The target is a DUF4325 domain-containing protein from Hyphomicrobiales.

Target sequence: MTALSAHTGSLPKRNSAIDQVDVGRDFSKTTGGRYRKLGPFSGEQFRQEWLVPKMKSAIETGERFRVRIDTVSRSYQPSFLDEAFAGLVRDEGFSKPDVQRLLVIVSDEPRFQKYKALAESYINSVN

Starting nanobody, numbered sequentially along the chain: QVKLQESGGGLVQPGESLTLSCAVSVRDLIVLVMGWYRQAPGKQREMVASITLSGKPTYLDSVKGRFTVSRDNTKNTVKLQMNSLKPEDTAIYYCNAQIKLREGAEAYWGQGTQVTVSS

This is the structural model for those sequences.
């Protein structure tokens, strides 16, 4: 439908209605631990294959991207969250302000809100 | 419906070479990552080498320069060329494949093949 294109000469923003990354649906419902060395579906793997490309794109466009974390079938290991999210600052060289501004961790399920909070605290704790 | 068939293990002397092979039997599924893990007695299983669909390899530091992983996407076969073998490479080697499902991916494992490097 072309009505959206004619409105302001731009497409509707997709950032708040669409999850650009969904851990359980895109990556794995049974995430592993910290490093590739320890097993499949590690935080290291998720960071490198899913988060880094999205961070690079977000920096270029200025648009935030959403990462949904409440679609997995079991609990996250804290080391997975630390490696995946804080590793963006610690190991990939993205600035903390860019990660905080551009990456939005999403959980609608109450039981996963603690993992959102934990991942955010890991990002904030990187020097 | 997913089967991983390993071959190529055995007993060798230090400094010798072995080639491990694994065929991944799938129907209408994409094999995203293929690789090799190993487990020695009393130790945790560890990733030795992996290779993505595009051909990008990752290696355990202690095997870099000695081991080479490769894959044939037509046959869904992954190989591990192991050169300059050392007694500390002695382990059961497991093929692993991460296969795309409708949602997410899952990891599948072979039965393992023994590699023994005499001390």
């Amino acid at each position: 439908m072309t009505a959206l294109s004619a409105h302001t000469g731009s497409l509707p923003k997709r950032n708040s209605a669409i999850d650009q990354v969904d851990v359980g649906r895109d990556f794995s419902k049974t995430t592993g631990g910290r490093y590739r060395k320890l097993g499949p579906f590690s935080g290291e793997q998720f960071r490198q294959e899913w988060l880094v490309p999205k961070m690079k794109s977000a920096i270029e466009t200025g648009e935030r991207f959403r990462v949904r974390i409440d679609t997995v079938s079991r609990s996250y290991q804290p080391s997975f969250l630390d490696e995946a999210f804080a590793g963006l600052v610690r190991d990939e060289g993205f600035s903390k302000p860019d990660v905080q501004r551009l990456l939005v961790i999403v959980s609608d399920e109450p039981r996963f809100q603690k993992y959102k909070a934990l991942a955010e605290s890991y990002i904030n704790s990187v020097n | 419906q997913v089967k991983l068939q390993e071959s190529g293990g055995g007993l060798v002397q230090p400094g010798e070479s072995l080639t491990l092979s694994c065929a991944v039997s799938v129907r209408d599924l994409i094999v995203l990552v293929m690789g090799w893990y190993r487990q020695a007695p009393g130790k945790q299983r560890e990733m030795v080498a992996s290779i993505t669909l595009s051909g990008k390899p990752t290696y355990l530091d202690s095997v870099k320069g000695r081991f080479t992983v490769s894959r044939d996407n037509t046959k869904n076969t992954v190989k591990l060329q192991m050169n300059s073998l050392k007694p500390e490479d002695t382990a059961i080697y497991y093929c692993n494949a991460q296969i795309k499902l409708r949602e997410g991916a899952e990891a599948y494992w072979g039965q393992g093949t023994q590699v023994t490097v005499s001390s």

Every structure and binding effect described here is a computational prediction rather than a measurement.

## Round 1: Q98Y

The binder's Q98, in CDR3, lies against the target's P40 and F41 and hydrogen bonds to its Q45. Replacing it with tyrosine is predicted to be very damaging, and the mutation is dropped.

The ring keeps P40 and F41 and reaches the target's T30, but the bond to Q45 goes and the nanobody shifts. New contacts form elsewhere, while the binder's Y37 leaves the target's G39 and the binder's M47 loses its backbone hydrogen bond to the target's K37. Tyrosine probably cannot fit without disturbing the framework's hold.

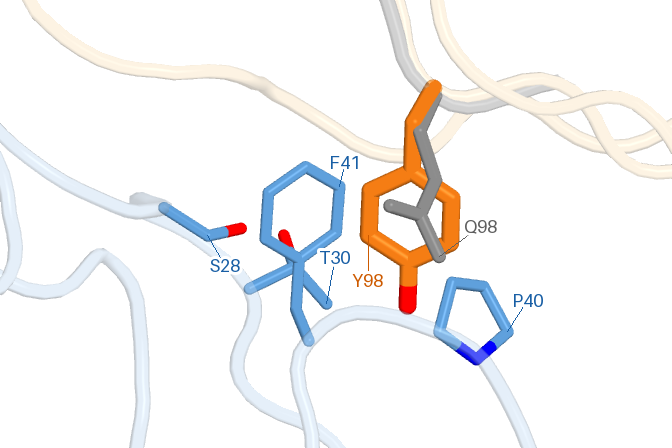
Q98Y near target S28, T30, P40 and F41, with the old binder laid onto the new pose, the old side chain gray, the new one orange and target residues blue. The close-ups each come from a single predicted structure, whose polar contacts are dashed; the text counts only contacts that most of the models share.

## Round 2: G104M

G104 in CDR3 makes a backbone hydrogen bond with the target's R25. With methionine here, predicted binding is sharply reduced, so glycine stays.

No reliable pose emerges. Where two backbones come this close, there may be little room for a side chain, or the loop may need a conformation that glycine adopts most easily.

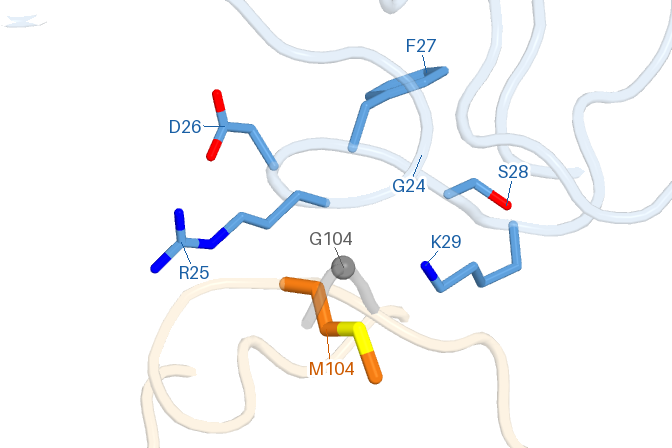
G104M beside target residues G24 to K29.

## Round 3: E106M

E106, also in CDR3, only grazes the target's F41. Methionine is predicted to be tolerated, but brings no gain and is not adopted.

It brushes F41 just as lightly, which suggests that neither the charge nor the hydrophobicity of this side chain matters much to the interface.

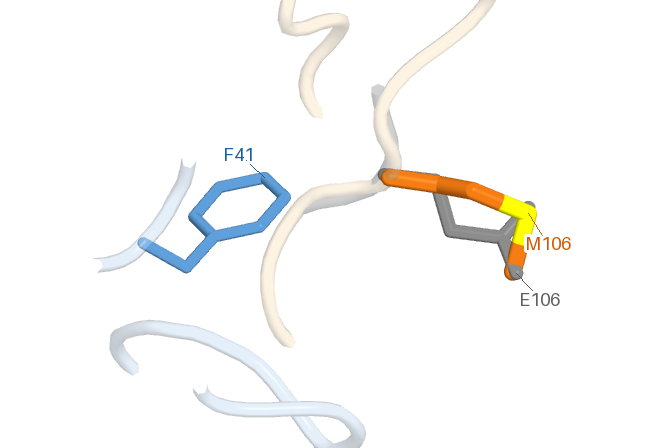
E106M with target F41.

## Round 4: E103M

The binder's E103, in CDR3, rests on the target's R25 and forms salt bridges with R25 and K29. Predicted binding is reduced when it becomes methionine, and the parent sequence stands.

Methionine still lies against R25, but a neutral side chain cannot pair with these positive charges. The lost salt bridges are the likely cost.

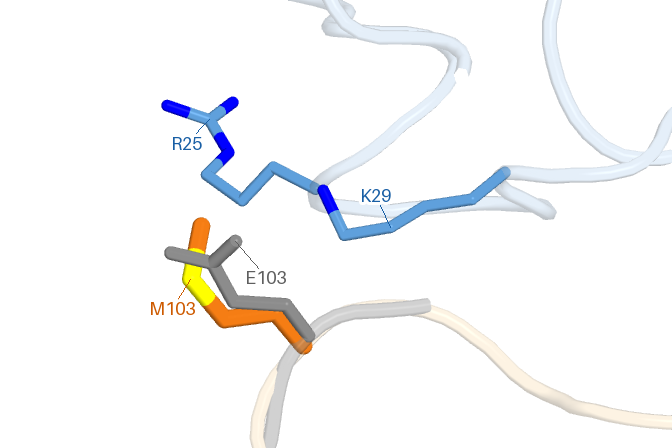
E103M with target R25 and K29.

## Round 5: Q98G

Glycine removes the binder side chain that touches the target's P40 and F41 and bonds to Q45. This is predicted to be severely damaging, and Q98 is retained.

The complex cannot be modelled with confidence. Glycine presumably gives up both the packing and the hydrogen bond, and it may loosen the base of CDR3 too.

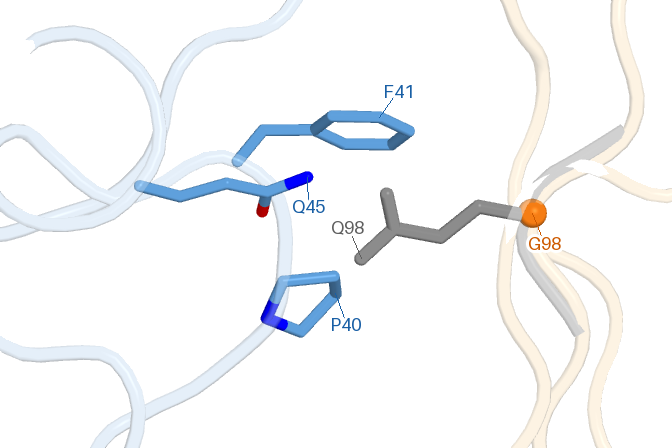
Q98G laid onto the parent's pose, with target P40, F41 and Q45.

## Round 6: E106P

Proline replaces the binder's E106, which has only a glancing contact with the target's F41. Predicted binding is greatly reduced, and the mutation is discarded.

There is no dependable pose to inspect. Since methionine is tolerated here, the trouble probably lies in the backbone: proline restricts its angles and removes an amide hydrogen, right beside the binder's A105, which bonds to the backbone of the target's F27.

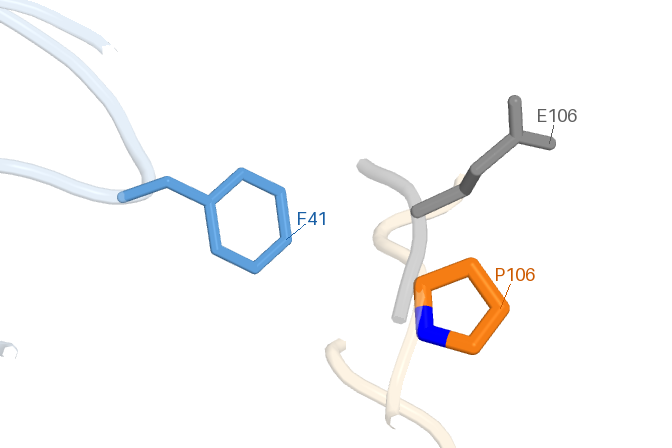
E106P with target F41.

## Round 7: Q98L

Leucine offers a similar size to the binder's Q98, which meets the target's P40, F41 and Q45, but it is branched and nonpolar. The swap is predicted to be highly damaging and is not kept.

Again the model finds no convincing pose. Tyrosine, glycine and leucine differ widely in size, yet all lack glutamine's amide, pointing to the bond with Q45 and an exact fit as the things that matter.

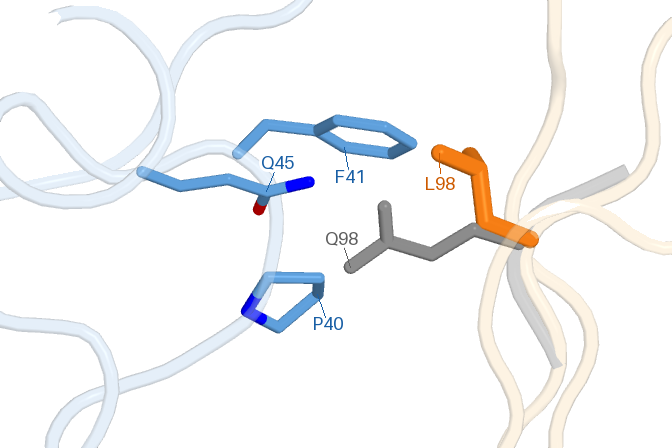
Q98L laid onto the parent's pose, with target P40, F41 and Q45.

## Round 8: T52H

T52, in the binder's CDR2, makes marginal contact with the target's E49. Histidine is predicted to be advantageous, and T52H enters the parent sequence.

H52 is itself hardly in contact with E49. An imidazole can be a good neighbour for a carboxylate, but the contacts do not explain this gain.

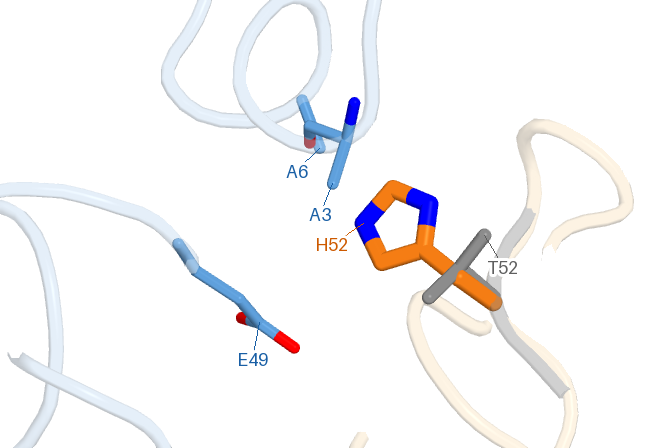
T52H near target A3, A6 and E49, with the old binder laid onto the new pose.

## Round 9: G104A

Alanine adds just a methyl group to the binder's G104, the backbone partner of the target's R25. Against the parent sequence, now carrying H52, predicted binding is reduced, so the mutation is set aside.

The backbone bond survives, and the methyl touches the target's S28. That added contact apparently does not repay the crowding or backbone strain, although the penalty is milder than with methionine.

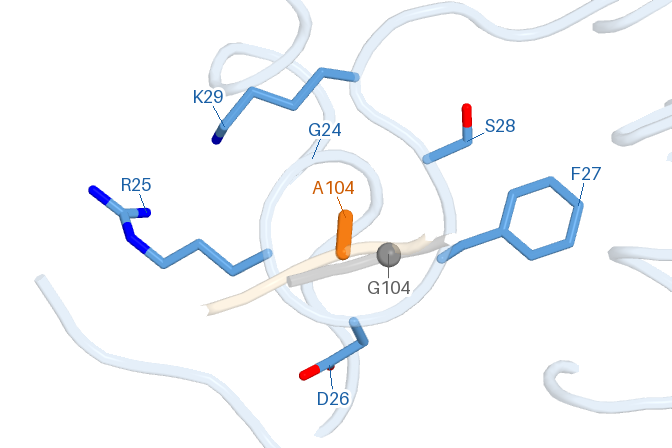
G104A beside target residues G24 to K29.

## Round 10: E103W

Tryptophan takes the place of the binder's E103, which pairs with the target's R25 and K29. The mutation is predicted to be damaging, and glutamate remains.

The indole lies against both residues, but the salt bridges are gone. Aromatic rings can interact well with arginine and lysine, yet taken with E103M, this suggests that the site values negative charge over packing.

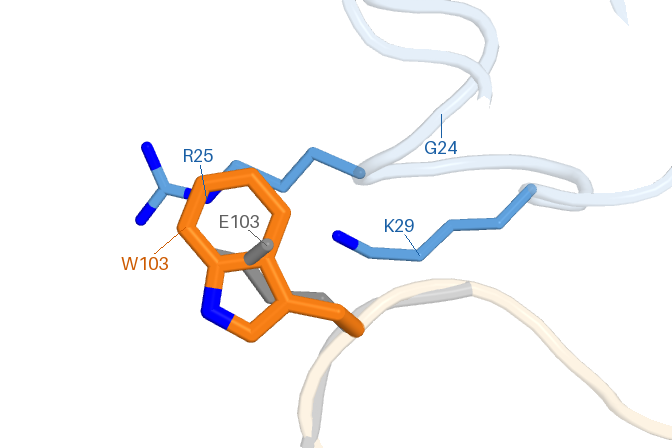
E103W with target G24, R25 and K29.

## Round 11: A107H

In the current parent sequence, A107 of CDR3 sits against the target's P40. Histidine leaves predicted binding much reduced and is not carried forward.

No trustworthy pose is found. A methyl group already reaches the proline, so a ring may simply be too large for the gap.

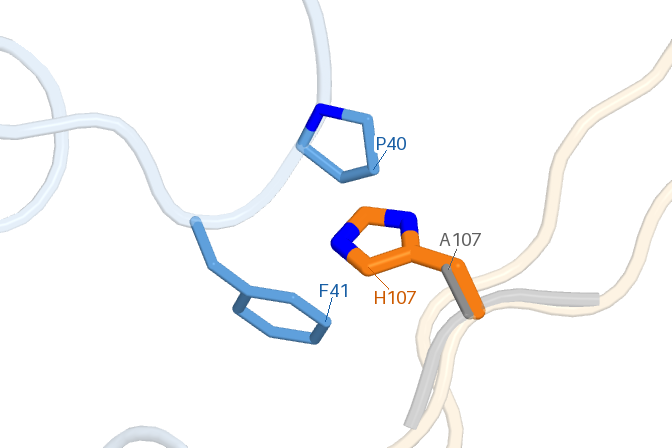
A107H laid onto the parent's pose, with target P40 and F41.

## Round 12: A107W

The binder's A107, resting on the target's P40, next becomes tryptophan. This is predicted to be strongly damaging, so alanine stays.

The placement of the nanobody becomes uncertain. Tryptophan often stacks well on proline, but it needs room to do so, and here it would probably hold the surfaces apart.

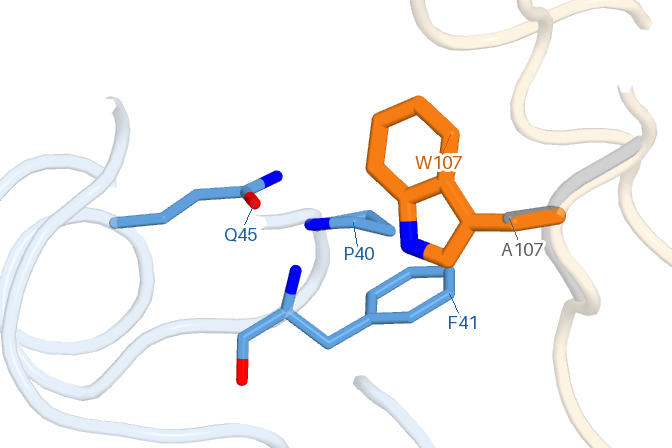
A107W laid onto the parent's pose, with target P40, F41 and Q45.

## Round 13: G104Q

Glutamine puts a long polar side chain on the binder's G104, where the backbone bonds to the target's R25. Predicted binding is heavily reduced, and the parent sequence is left as it is.

As with methionine, the pose cannot be assigned confidently. Polarity seems to make little difference, since a methyl already costs something and both longer chains cost much more.

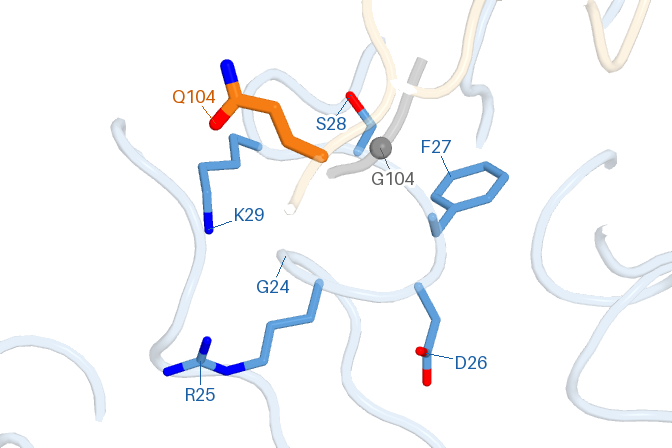
G104Q beside target residues G24 to K29.

## Round 14: A107L

Leucine extends the binder's A107, the contact with the target's P40, using an aliphatic side chain. It is predicted to be very damaging and is dropped.

This variant also lacks a credible pose. Histidine, tryptophan and leucine differ in chemistry but are all larger than alanine, making limited space the simplest explanation.

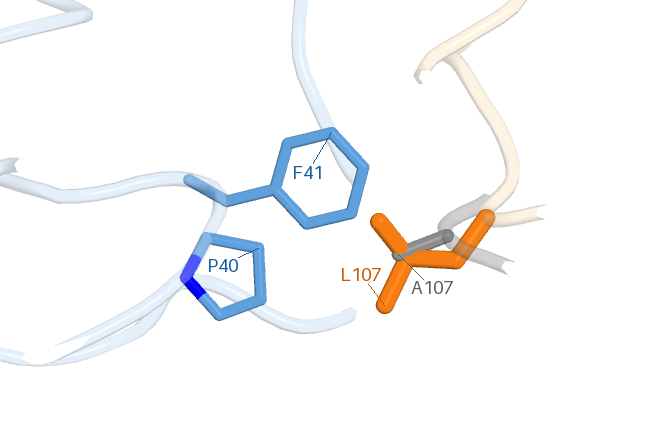
A107L laid onto the parent's pose, with target P40 and F41.

## Round 15: T58W

T58, in the binder's CDR2, scarcely reaches the target's R36. Predicted binding is improved with tryptophan, and W58 joins H52 in the parent sequence.

The indole packs against the helical target residues R36 and K37, which the binder's M47 also contacts. Their long, positively tipped side chains suit a broad aromatic face. Unlike E103W, this mutation sacrifices no salt bridge, so it probably adds packing at little cost.

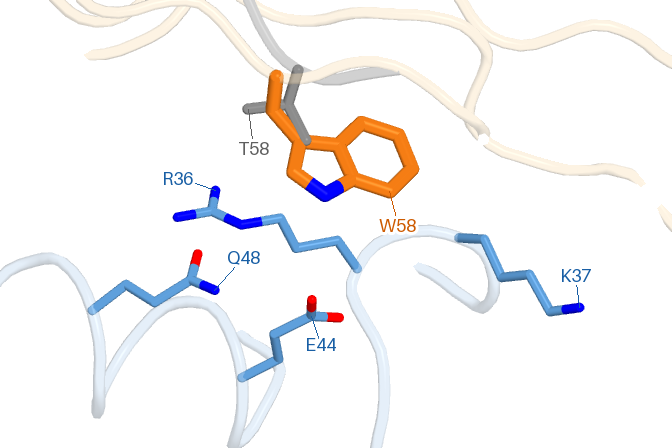
T58W with target R36, K37, E44 and Q48.

## Round 16: L53D

The binder's L53, in CDR2, has no consistent contact with the target. With aspartate, predicted binding is essentially unchanged, and leucine is kept.

D53 finds no lasting partner either, which is probably why so large a change in chemistry has so little effect.

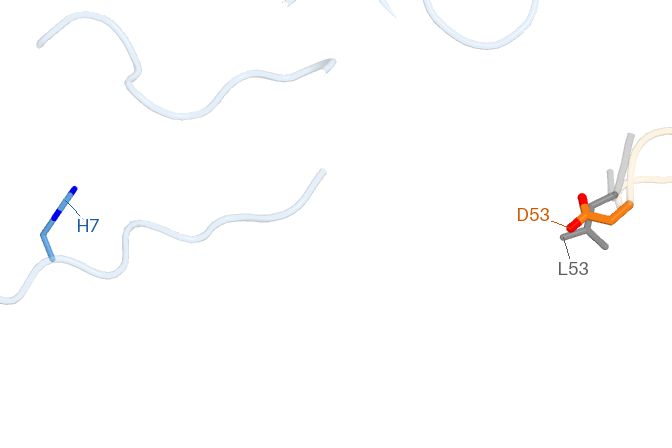
L53D with target H7.

## Round 17: A105I

A105 in CDR3 hydrogen bonds to the backbone of the target's F27 and lies against F41. Isoleucine is predicted to be damaging and is not adopted.

I105 keeps these interactions, but the binder's K100 loses a hydrogen bond to the backbone of the target's R25. The larger, branched side chain may nudge the loop enough to spoil that nearby contact.

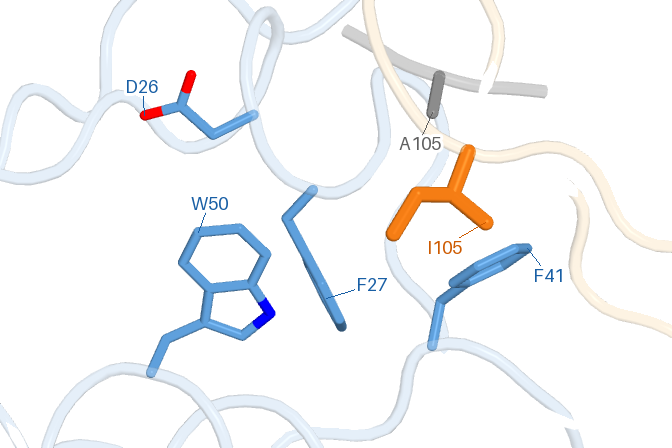
A105I with target D26, F27, F41 and W50.

## What the target asks of a binder

The best design carries T52H and T58W. Its interface is modelled with confidence, and its predicted binding is greatly improved over the start.

Final sequence: QVKLQESGGGLVQPGESLTLSCAVSVRDLIVLVMGWYRQAPGKQREMVASIHLSGKPWYLDSVKGRFTVSRDNTKNTVKLQMNSLKPEDTAIYYCNAQIKLREGAEAYWGQGTQVTVSS

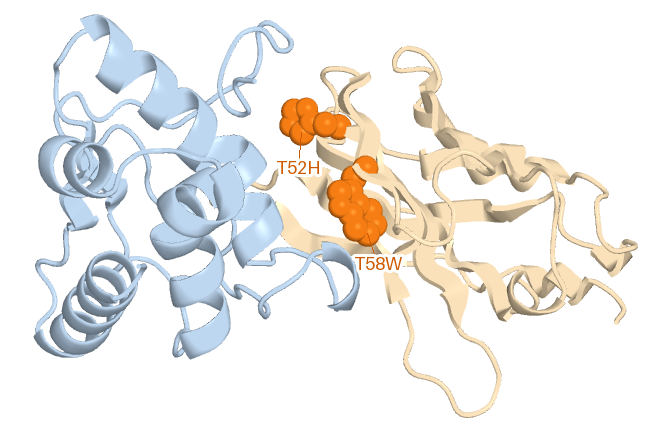
The final complex, with the target pale blue, the binder pale orange and the side chains that differ from the start as orange spheres.

The predictions favor a closely fitted CDR3. At the target's R25 to K29, that means glutamate at binder position 103 for the salt bridges, glycine at 104 and alanine at 105 for close backbone pairing, and a preserved bond from K100. Around the target's P40, F41 and Q45, they favor glutamine at 98 and a small side chain at 107. Framework residues Y37 and W109 also pack on P40, while M47 and L60 meet the target's K37, though none of these is tested by mutation.

The predicted gains come from CDR2, at positions that start with little contact: tryptophan at 58 against the target's R36 and K37, and histidine at 52 for reasons that remain unclear. Positions 53 and 106 accept aspartate and methionine, respectively, without benefit. The predictions argue against added bulk at 104, 105 or 107, proline at 106, and trading the polar interactions of Q98 or E103 for hydrophobic contact.